# Designing a minibinder against a metallophosphoesterase, change by change

Target, a metallophosphoesterase from *Mangrovimonas futianensis* (possibly one domain of it): MIEVWFTSDLHLGHKNILVYEKEARPFETVEEMNETLISNWNNTVRTSDIVFCLGDFAFGRSNVDLAARLNGRKRLVMGNHDVYNNNVYLQYFEKLFGAHFWKRCILT

Starting design, an 89-residue minibinder: SIMFMVRPRPDDDDGLVEAFDEALKRMDGLPSEDFEELSSLLQALGRLMSKAERKRGDPEAVKRFERAAERMARALEKKGIKTTFELVN

Co-folded model of the target and the binder:
């Protein structure tokens, strides 16, 4: 039996989020935040499970590669800050959605 | 990070994943008339998850998220897909 998970707005590697969301993300460094988010995900998601990540996965190209450390069969609904070429994400995500939605939203 | 689980009945695993994949194709502008409601709920759910995380401990943010999850369960049930939902912190 598989489980289907939804999560959003991980912001892996996003230093400034520690200032913007200090109460919700009480970490001293972005590295500490990343490790905690990865640990929480892997303690919850099994390798057979499916995860829909609902946007804003990672900031900085190299931080997309942290997806390799996350359990499960992953799909990404691309948010405004998921800006790299599709082939970067498809190394780790089975499916991508919303690339055209991001372009439509940037004007507002 | 807040996570939200949808557990399909054993017979319905493929149906659940297909329903979500089809709903998400709607966000890419592809034809998916039967999944427009689910697509709208997934977009709303993403925004509500972000808000609930930013406003941790705000009962109204959690309540709005829970109402969206219940609407998603009903939309899936209209397509013959029975699920249970569980919020996991």
């Amino acid at each position: 039996m598989i489980e289907v998970w939804f999560t959003s707005d991980l912001h892996l590697g996003h230093k400034n989020i520690l200032v913007y969301e200090k109460e919700a993300r009480p970490f001293e460094t972005v590295e500490e935040m990343n490790e905690t988010l990865i640990s929480n995900w892997n303690n919850t998601v099994r390798t057979s499970d499916i995860v829909f990540c609902l946007g804003d996965f990672a900031f900085g190209r190299s931080n997309v590669d942290l997806a390799a450390r996350l359990n499960g069969r992953k799909r990404l609904v691309m948010g405004n800050h998921d800006v790299y070429n599709n082939n970067v994400y498809l190394q780790y995500f089975e499916k991508l959605f919303g690339a055209h939605f991001w372009k439509r939203c940037i004007l507002t | 990070s807040i996570m939200f689980m949808v557990r399909p009945r054993p017979d319905d695993d493929d149906g659940l994943v297909e329903a979500f994949d089809e709903a998400l194709k709607r966000m890419d502008g592809l034809p998916s008339e039967d999944f427009e409601e689910l697509s709208s709920l997934l977009q709303a759910l993403g925004r509500l998850m972000s808000k609930a995380e930013r406003k941790r401990g705000d009962p109204e943010a959690v309540k709005r998220f829970e109402r969206a999850a219940e609407r998603m369960a009903r939309a899936l049930e209209k397509k013959g897909i029975k699920t249970t939902f569980e919020l996991v912190n």

Metallophosphoesterases are enzymes that use bound metal ions to cleave phosphate esters. The site used here centers on the target's strand Glu3 to Ser8, whose exposed side chains are mostly greasy. Beside it lie more strand residues: Ile50, Phe52, Leu54, Val77 and Phe97, with the positively charged Arg75 and Lys95 among them. A loop, Gly98 to His100, borders one side, and helix residues such as Asn40, Trp41 and Thr44 border another.

The starting design meets this surface with a strand (residues 3 to 7), a first helix (roughly 13 to 28) and a second helix that includes Leu42, Met49 and Arg54. Both the structures and the binding outcomes below are computer estimates, and nothing here has been measured in a lab.

Each design is compared with the parent, meaning the best design so far. The first parent is the starting design.

## Methionine in place of Arg7, valine in place of Asp28

This design is predicted to bind worse, so the parent stays. In the parent, Arg7 on the binder's strand forms a salt bridge with the target's Glu3, and Asp28, near the end of the first helix, hydrogen-bonds to the backbone of the target's Gly98. The model can't place either new side chain with confidence. Neither methionine nor valine can replace a charged group, which probably hurts, but the pair doesn't show which change matters more.

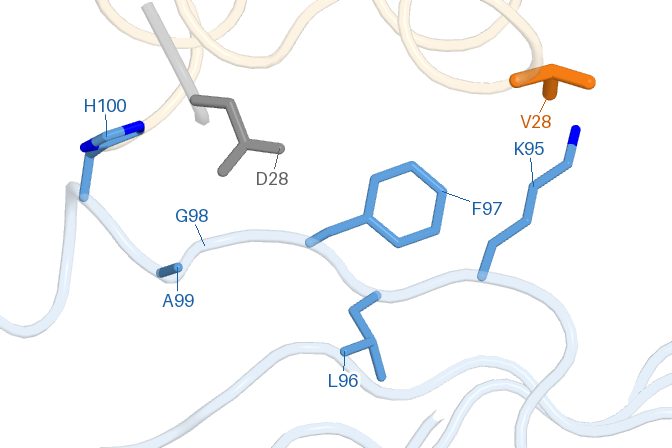
Close-up of valine (orange) in place of Asp28 (gray), laid onto the earlier design's pose, with the target's Lys95, Leu96, Phe97, Gly98, Ala99 and His100 in blue. Only one of the repeated predictions is pictured each time, with dashes for its possible hydrogen bonds; some don't hold up in repeat predictions, and the text doesn't count them.

## Histidine in place of Gln43, glycine in place of Glu53

The prediction hardly moves: this design is expected to bind about as well as its parent, which is kept. Both positions are on the second helix. Gln43 only grazes the target's Phe101, and histidine finds no lasting partner. Glu53 sits at the margin near Ala24 and Arg25, and glycine still just reaches Ala24. Side chains with so little contact probably have little to lose.

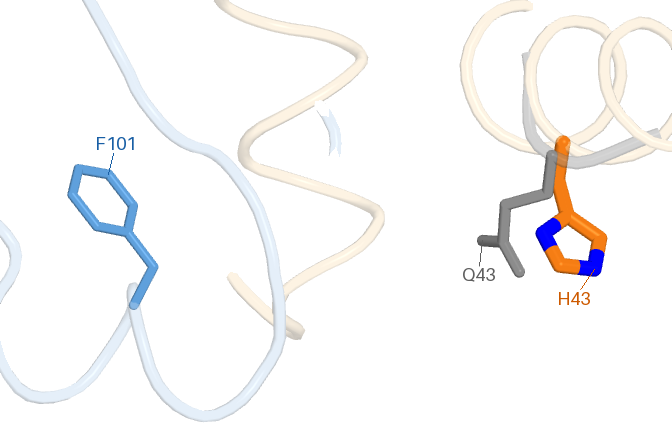
Close-up of histidine in place of Gln43, with the target's Phe101.

## Glycine in place of Ile2 and of Met5

With both glycines in, the design is predicted to bind worse, and the parent is retained. Ile2 contributes a hydrogen bond from its own backbone to the target's Thr7, while Met5, on the strand, packs against the target's Glu3 and Trp5. Neither glycine is placed confidently. Glycine has no side chain to cover Trp5, a likely part of the loss, though the two changes can't be separated.

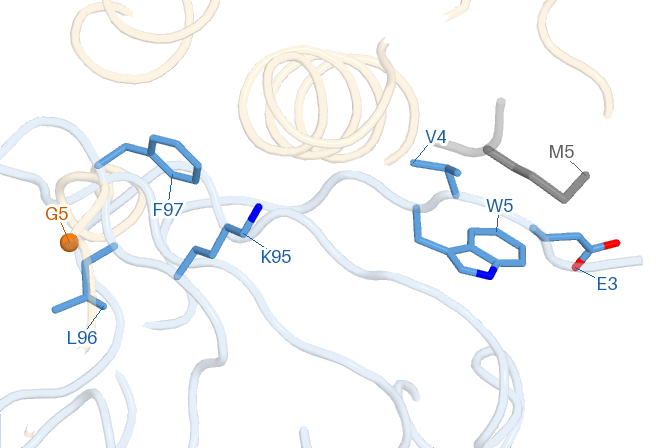
Close-up of glycine in place of Met5, laid onto the earlier design's pose, with the target's Glu3, Val4, Trp5, Lys95, Leu96 and Phe97.

## Glutamine in place of Asp21, tryptophan in place of Gln43

Predicted to bind worse, this design doesn't replace the parent. Asp21, on the first helix, forms salt bridges with the target's Arg75 and Lys95 and also packs on Arg75 and Phe97. Glutamine is similar in size to aspartate but has no charge, so it can't form those salt bridges, which may explain the drop. Tryptophan at 43 may contribute too; neither new side chain has a reliable placement.

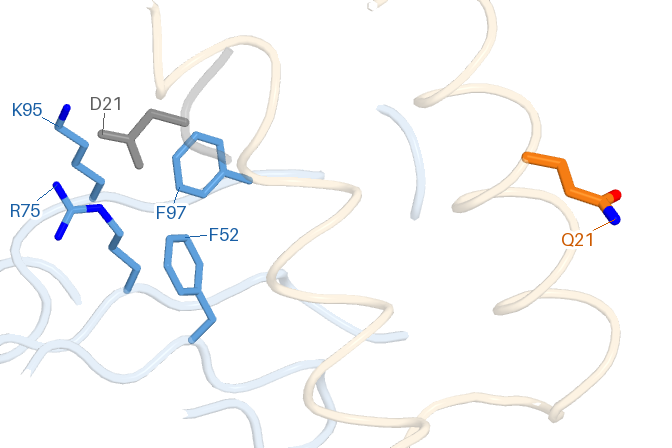
Close-up of glutamine in place of Asp21, laid onto the earlier design's pose, with the target's Phe52, Arg75, Lys95 and Phe97.

## Glutamine in place of Met3

On its own, this change gives a design that is predicted to bind worse, and the parent carries on. Met3 opens the binder's strand and packs on the target's Trp5, Thr7, Thr44 and Val45. Glutamine is nearly as long but polar, and the model gives it no dependable position. A polar side chain is probably a poor match for a patch that includes Trp5 and Val45.

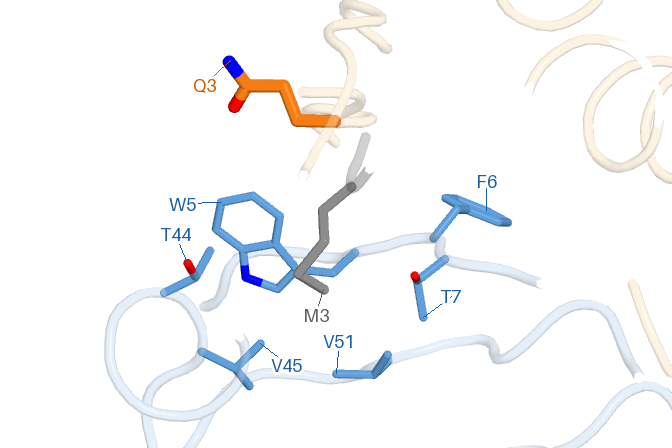
Close-up of glutamine in place of Met3, laid onto the earlier design's pose, with the target's Trp5, Phe6, Thr7, Thr44, Val45 and Val51.

## Arginine in place of Met5, alanine in place of Pro31

This design is predicted to bind far better and becomes the new parent. Arg5 keeps the packing that Met5 had on the target's Glu3 and Trp5, and adds a salt bridge with Glu3. Opposite charges suit each other here, a plausible source of the gain. Residue 31 is in a loop with no steady contact to the target before or after, but since the changes came together, its share is unknown.

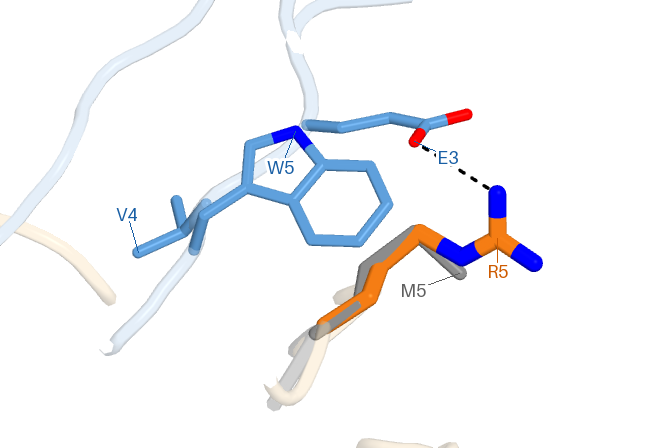
Close-up of arginine in place of Met5, with the target's Glu3, Val4 and Trp5.

## Threonine in place of Asp13

A single change at the start of the first helix yields a design that is predicted to bind better, and it is carried forward. Asp13 only brushes the target's Met1 and Ile2, whereas Thr13 packs properly on Ile2. Threonine is uncharged and partly greasy, so it likely sits more comfortably beside isoleucine than aspartate does. The gain comes despite the loss of a salt bridge elsewhere, between the binder's Glu53 and the target's Arg25.

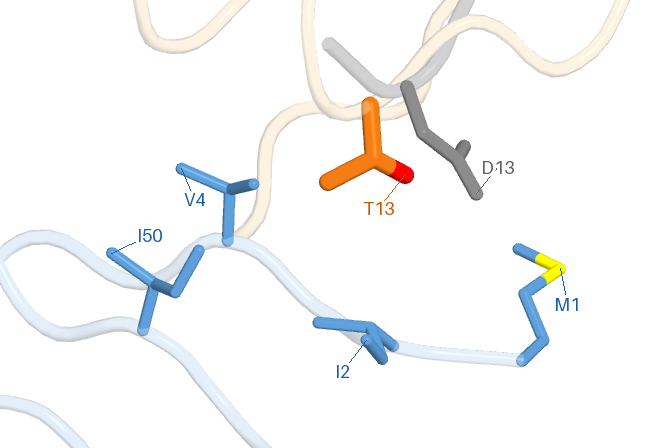
Close-up of threonine in place of Asp13, with the target's Met1, Ile2, Val4 and Ile50.

## Proline in place of Asp28

Here the design is predicted to bind worse, and the parent holds its place. In this parent, Asp28 hydrogen-bonds to the backbone of the target's Gly98, Ala99 and His100, and packs on Gly98 and His100. Pro28 packs on Trp102 instead, and the neighboring Met27 loses its packing on Val77. Proline's side chain can't hydrogen-bond to that loop, which fits the weaker prediction.

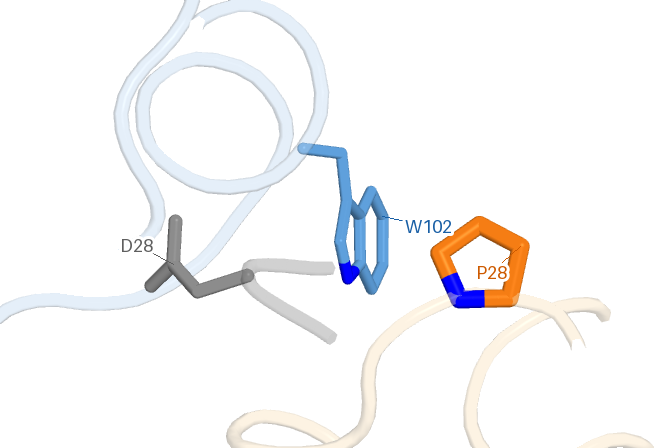
Close-up of proline in place of Asp28, with the old binder laid onto the new pose and the target's Trp102.

## Phenylalanine in place of Leu24, proline in place of Asp28

Combined, these changes give a design that is predicted to bind far worse, so it is dropped. Leu24, on the first helix, packs on the target's Phe52, Val77 and Phe97; Phe24 keeps all three and adds Leu54. Pro28, by contrast, has no steady contact, and Met27 again loses Val77. The lost hydrogen bonds of Asp28 are a likely cause, although they don't explain why the drop is so large.

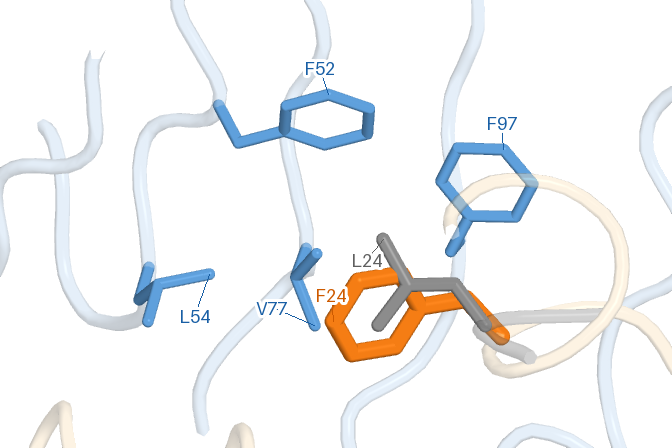
Close-up of phenylalanine in place of Leu24, with the target's Phe52, Leu54, Val77 and Phe97.

## Phenylalanine in place of Leu24

Tried alone, this change leaves predicted binding about the same, and the parent is unchanged. Phe24 keeps the contacts of Leu24 with the target's Phe52, Val77 and Phe97, and extends to Phe6 and Leu54. The larger ring evidently fits this greasy pocket, yet the extra contacts bring no clear predicted benefit by themselves.

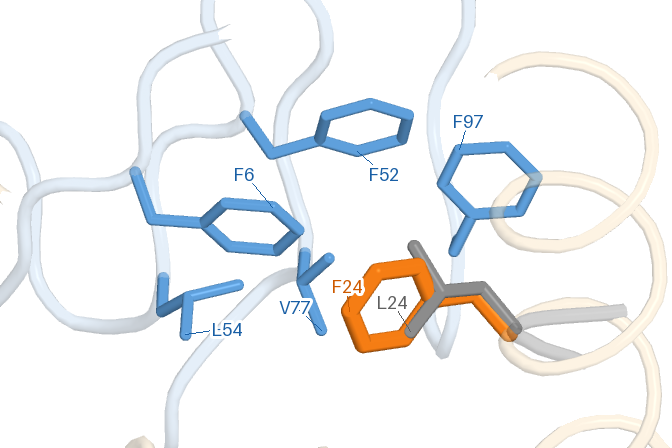
Close-up of phenylalanine in place of Leu24, with the target's Phe6, Phe52, Leu54, Val77 and Phe97.

## Glycine in place of Arg5, threonine in place of Asp21

Far worse binding is predicted for this design, and the parent remains. Two charged residues go at once: Arg5, which packs on the target's Glu3 and Trp5 and pairs with Glu3, and Asp21, which pairs with Arg75 and Lys95. The model has no firm position for either replacement. Losing charge at both places probably accounts for much of the fall, in proportions this design can't reveal.

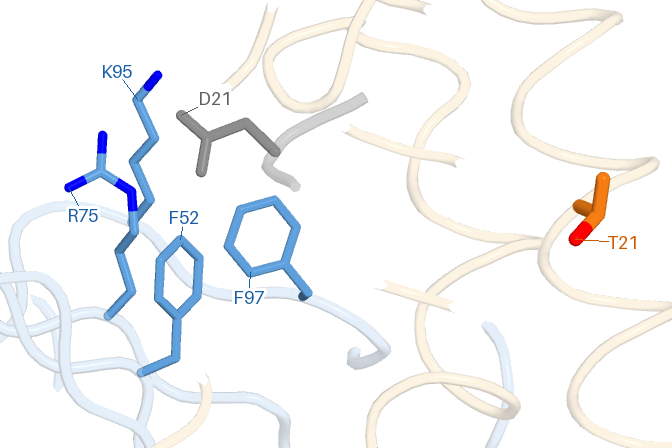
Close-up of threonine in place of Asp21, laid onto the earlier design's pose, with the target's Phe52, Arg75, Lys95 and Phe97.

## Leucine in place of Ser1

This design is predicted to bind worse than the parent, which stays. Ser1, in the loop before the strand, makes only marginal contact with the target's Thr7, Ser8, Leu10 and Leu37. Leu1 packs on Asn40 and Trp41, and the binder's Arg54 gains a salt bridge with Glu21. Against that, Arg5 loses its salt bridge with Glu3. On balance, the contacts don't clearly explain the result.

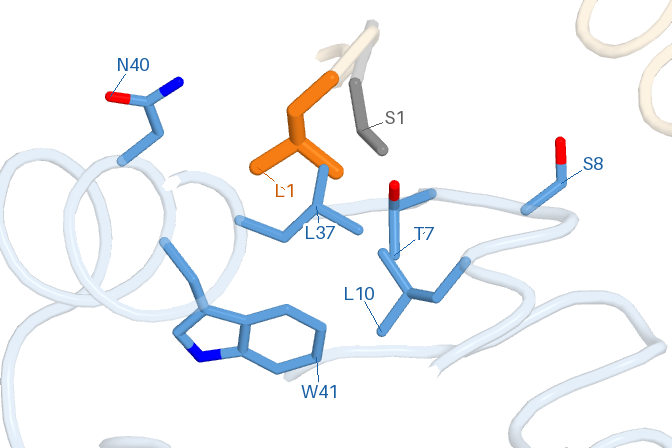
Close-up of leucine in place of Ser1, with the target's Thr7, Ser8, Leu10, Leu37, Asn40 and Trp41.

## Proline in place of Phe20

The outcome is a design predicted to bind far worse, and the parent is kept. Phe20, in the middle of the first helix, packs on the target's Phe6 and Phe52. Pro20 touches Ile2 and Val4 instead, and the whole pose shifts: Leu16 loses Val4, Val17 loses Ile50, and Asp21 trades its packing on Arg75 for a salt bridge with Arg73. Proline is known to disrupt helices, a likely reason for so broad a change.

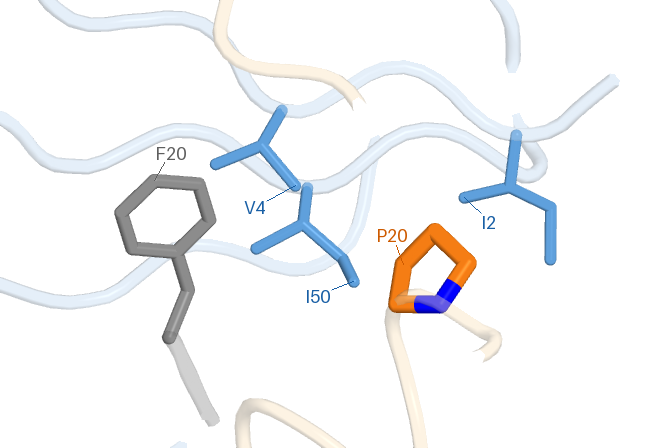
Close-up of proline in place of Phe20, with the old binder laid onto the new pose and the target's Ile2, Val4 and Ile50.

## Threonine in place of Phe4

Swapping this one strand residue produces a design that is predicted to bind far worse, so the parent survives. Phe4 packs on the target's Phe6, and the two residues also hydrogen-bond backbone to backbone. Thr4 isn't placed with any confidence. Threonine is much smaller and has no aromatic ring to lay against Phe6, which probably costs a good deal.

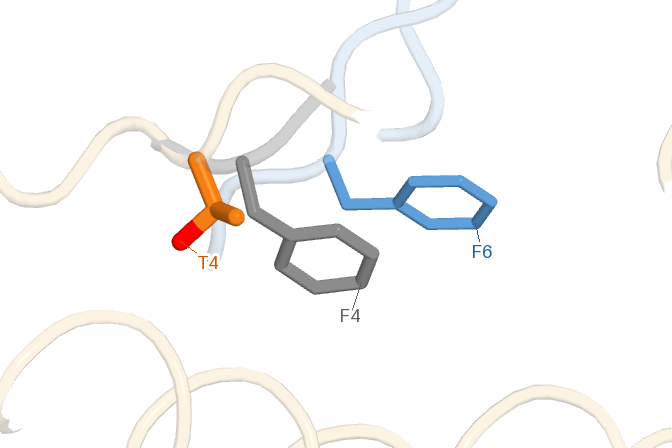
Close-up of threonine in place of Phe4, with the target's Phe6.

## Aspartate in place of Met27, proline in place of Asp28

Paired, these changes give a design that is predicted to bind worse, and it isn't adopted. Met27 packs on the target's Val77 and Gly98, while Asp28 hydrogen-bonds to the backbone of the Gly98 to His100 loop. Both replacements only skim His100. New packing by the binder's Leu24 and Gln43 on Phe101 doesn't make up for it. Aspartate is a poor stand-in for a greasy side chain near Val77, but Pro28 alone also lowers the prediction.

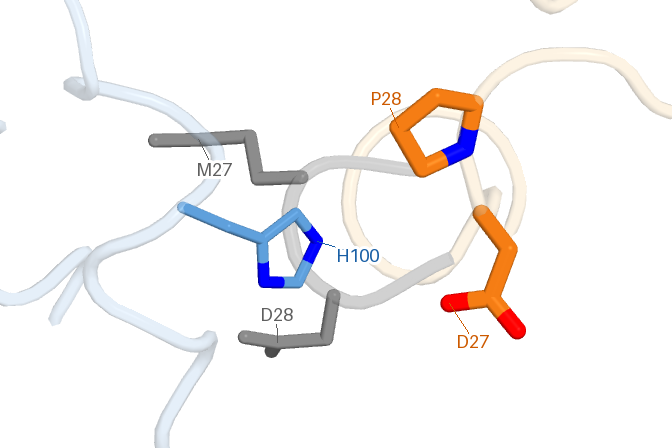
Close-up of aspartate in place of Met27 and proline in place of Asp28, with the old binder laid onto the new pose and the target's His100.

## Serine in place of Ile2, isoleucine in place of Leu16

This design, too, is predicted to bind worse, leaving the parent as it was. Ser2 retains the backbone hydrogen bond to the target's Thr7. On the first helix, Leu16 packs on Val4, but Ile16 barely reaches it. That weaker contact may matter, though gains elsewhere, including Met3 packing on Trp41, leave the result only partly explained.

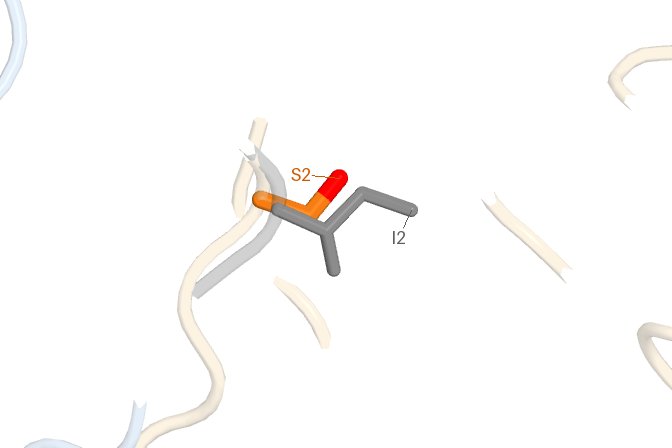
Close-up of serine in place of Ile2, where no target residue is close enough to be drawn.

## Phenylalanine in place of Met3 and of Leu24

With two phenylalanines added, the design is predicted to bind better and becomes the parent. Phe3 keeps the packing of Met3 on the target's Trp5, Thr7, Thr44 and Val45, and adds Trp41. Phe24 again reaches Phe6 and Leu54 while holding Phe52, Val77 and Phe97. Because Phe24 alone made no clear difference, Phe3 probably supplies much of the gain, perhaps through aromatic contact with the tryptophans. It hasn't been tried alone, so a joint effect remains possible.

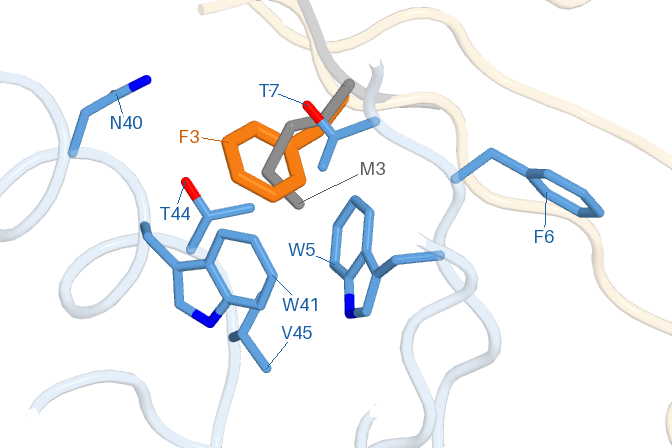
Close-up of phenylalanine in place of Met3, with the target's Trp5, Phe6, Thr7, Asn40, Trp41, Thr44 and Val45.

## The best design

The last parent is the best design overall, and is predicted to bind far better than the starting design. It carries Phe3, Arg5, Thr13, Phe24 and Ala31.

Final design: SIFFRVRPRPDDTDGLVEAFDEAFKRMDGLASEDFEELSSLLQALGRLMSKAERKRGDPEAVKRFERAAERMARALEKKGIKTTFELVN

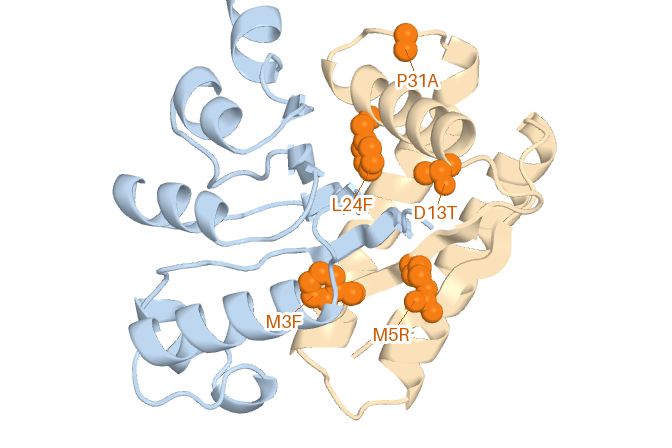
The whole final complex, with the target in pale blue, the binder in pale orange, and the side chains that differ from the start as orange spheres.

## What this target wants from a binder

The predictions favor a greasy, largely aromatic core. On the binder's strand, position 4 calls for phenylalanine against the target's Phe6, and position 3 for a large greasy side chain near Trp5, Trp41 and Val45; polar glutamine there is predicted to do worse. On the first helix, Phe20 belongs in the middle of the interface, and position 24 accepts either leucine or phenylalanine.

Around that core, charge should be matched. Arginine at 5 is favored beside the target's Glu3 and Trp5, although its first appearance came with another change. In the final model Arg5 packs on both residues, while Arg7 makes the salt bridge with Glu3. Asp21 faces Arg75 and Lys95, and both designs that replaced it are predicted to bind worse, each with a second change present. Asp28 has firmer support: proline alone there lowers the prediction, and every design without this aspartate does worse. At position 13, next to Ile2, uncharged threonine is preferred to aspartate.

What to avoid, then, is proline at 20 or 28, glycine at 5, and the loss of negative charge at 21 or 28. Leucine at position 1 is also disfavored, for reasons the contacts leave unclear. Positions 2, 7, 16 and 27 were changed only alongside others, so their roles are less certain, and the edge of the second helix, around 43 and 53, seems to matter least.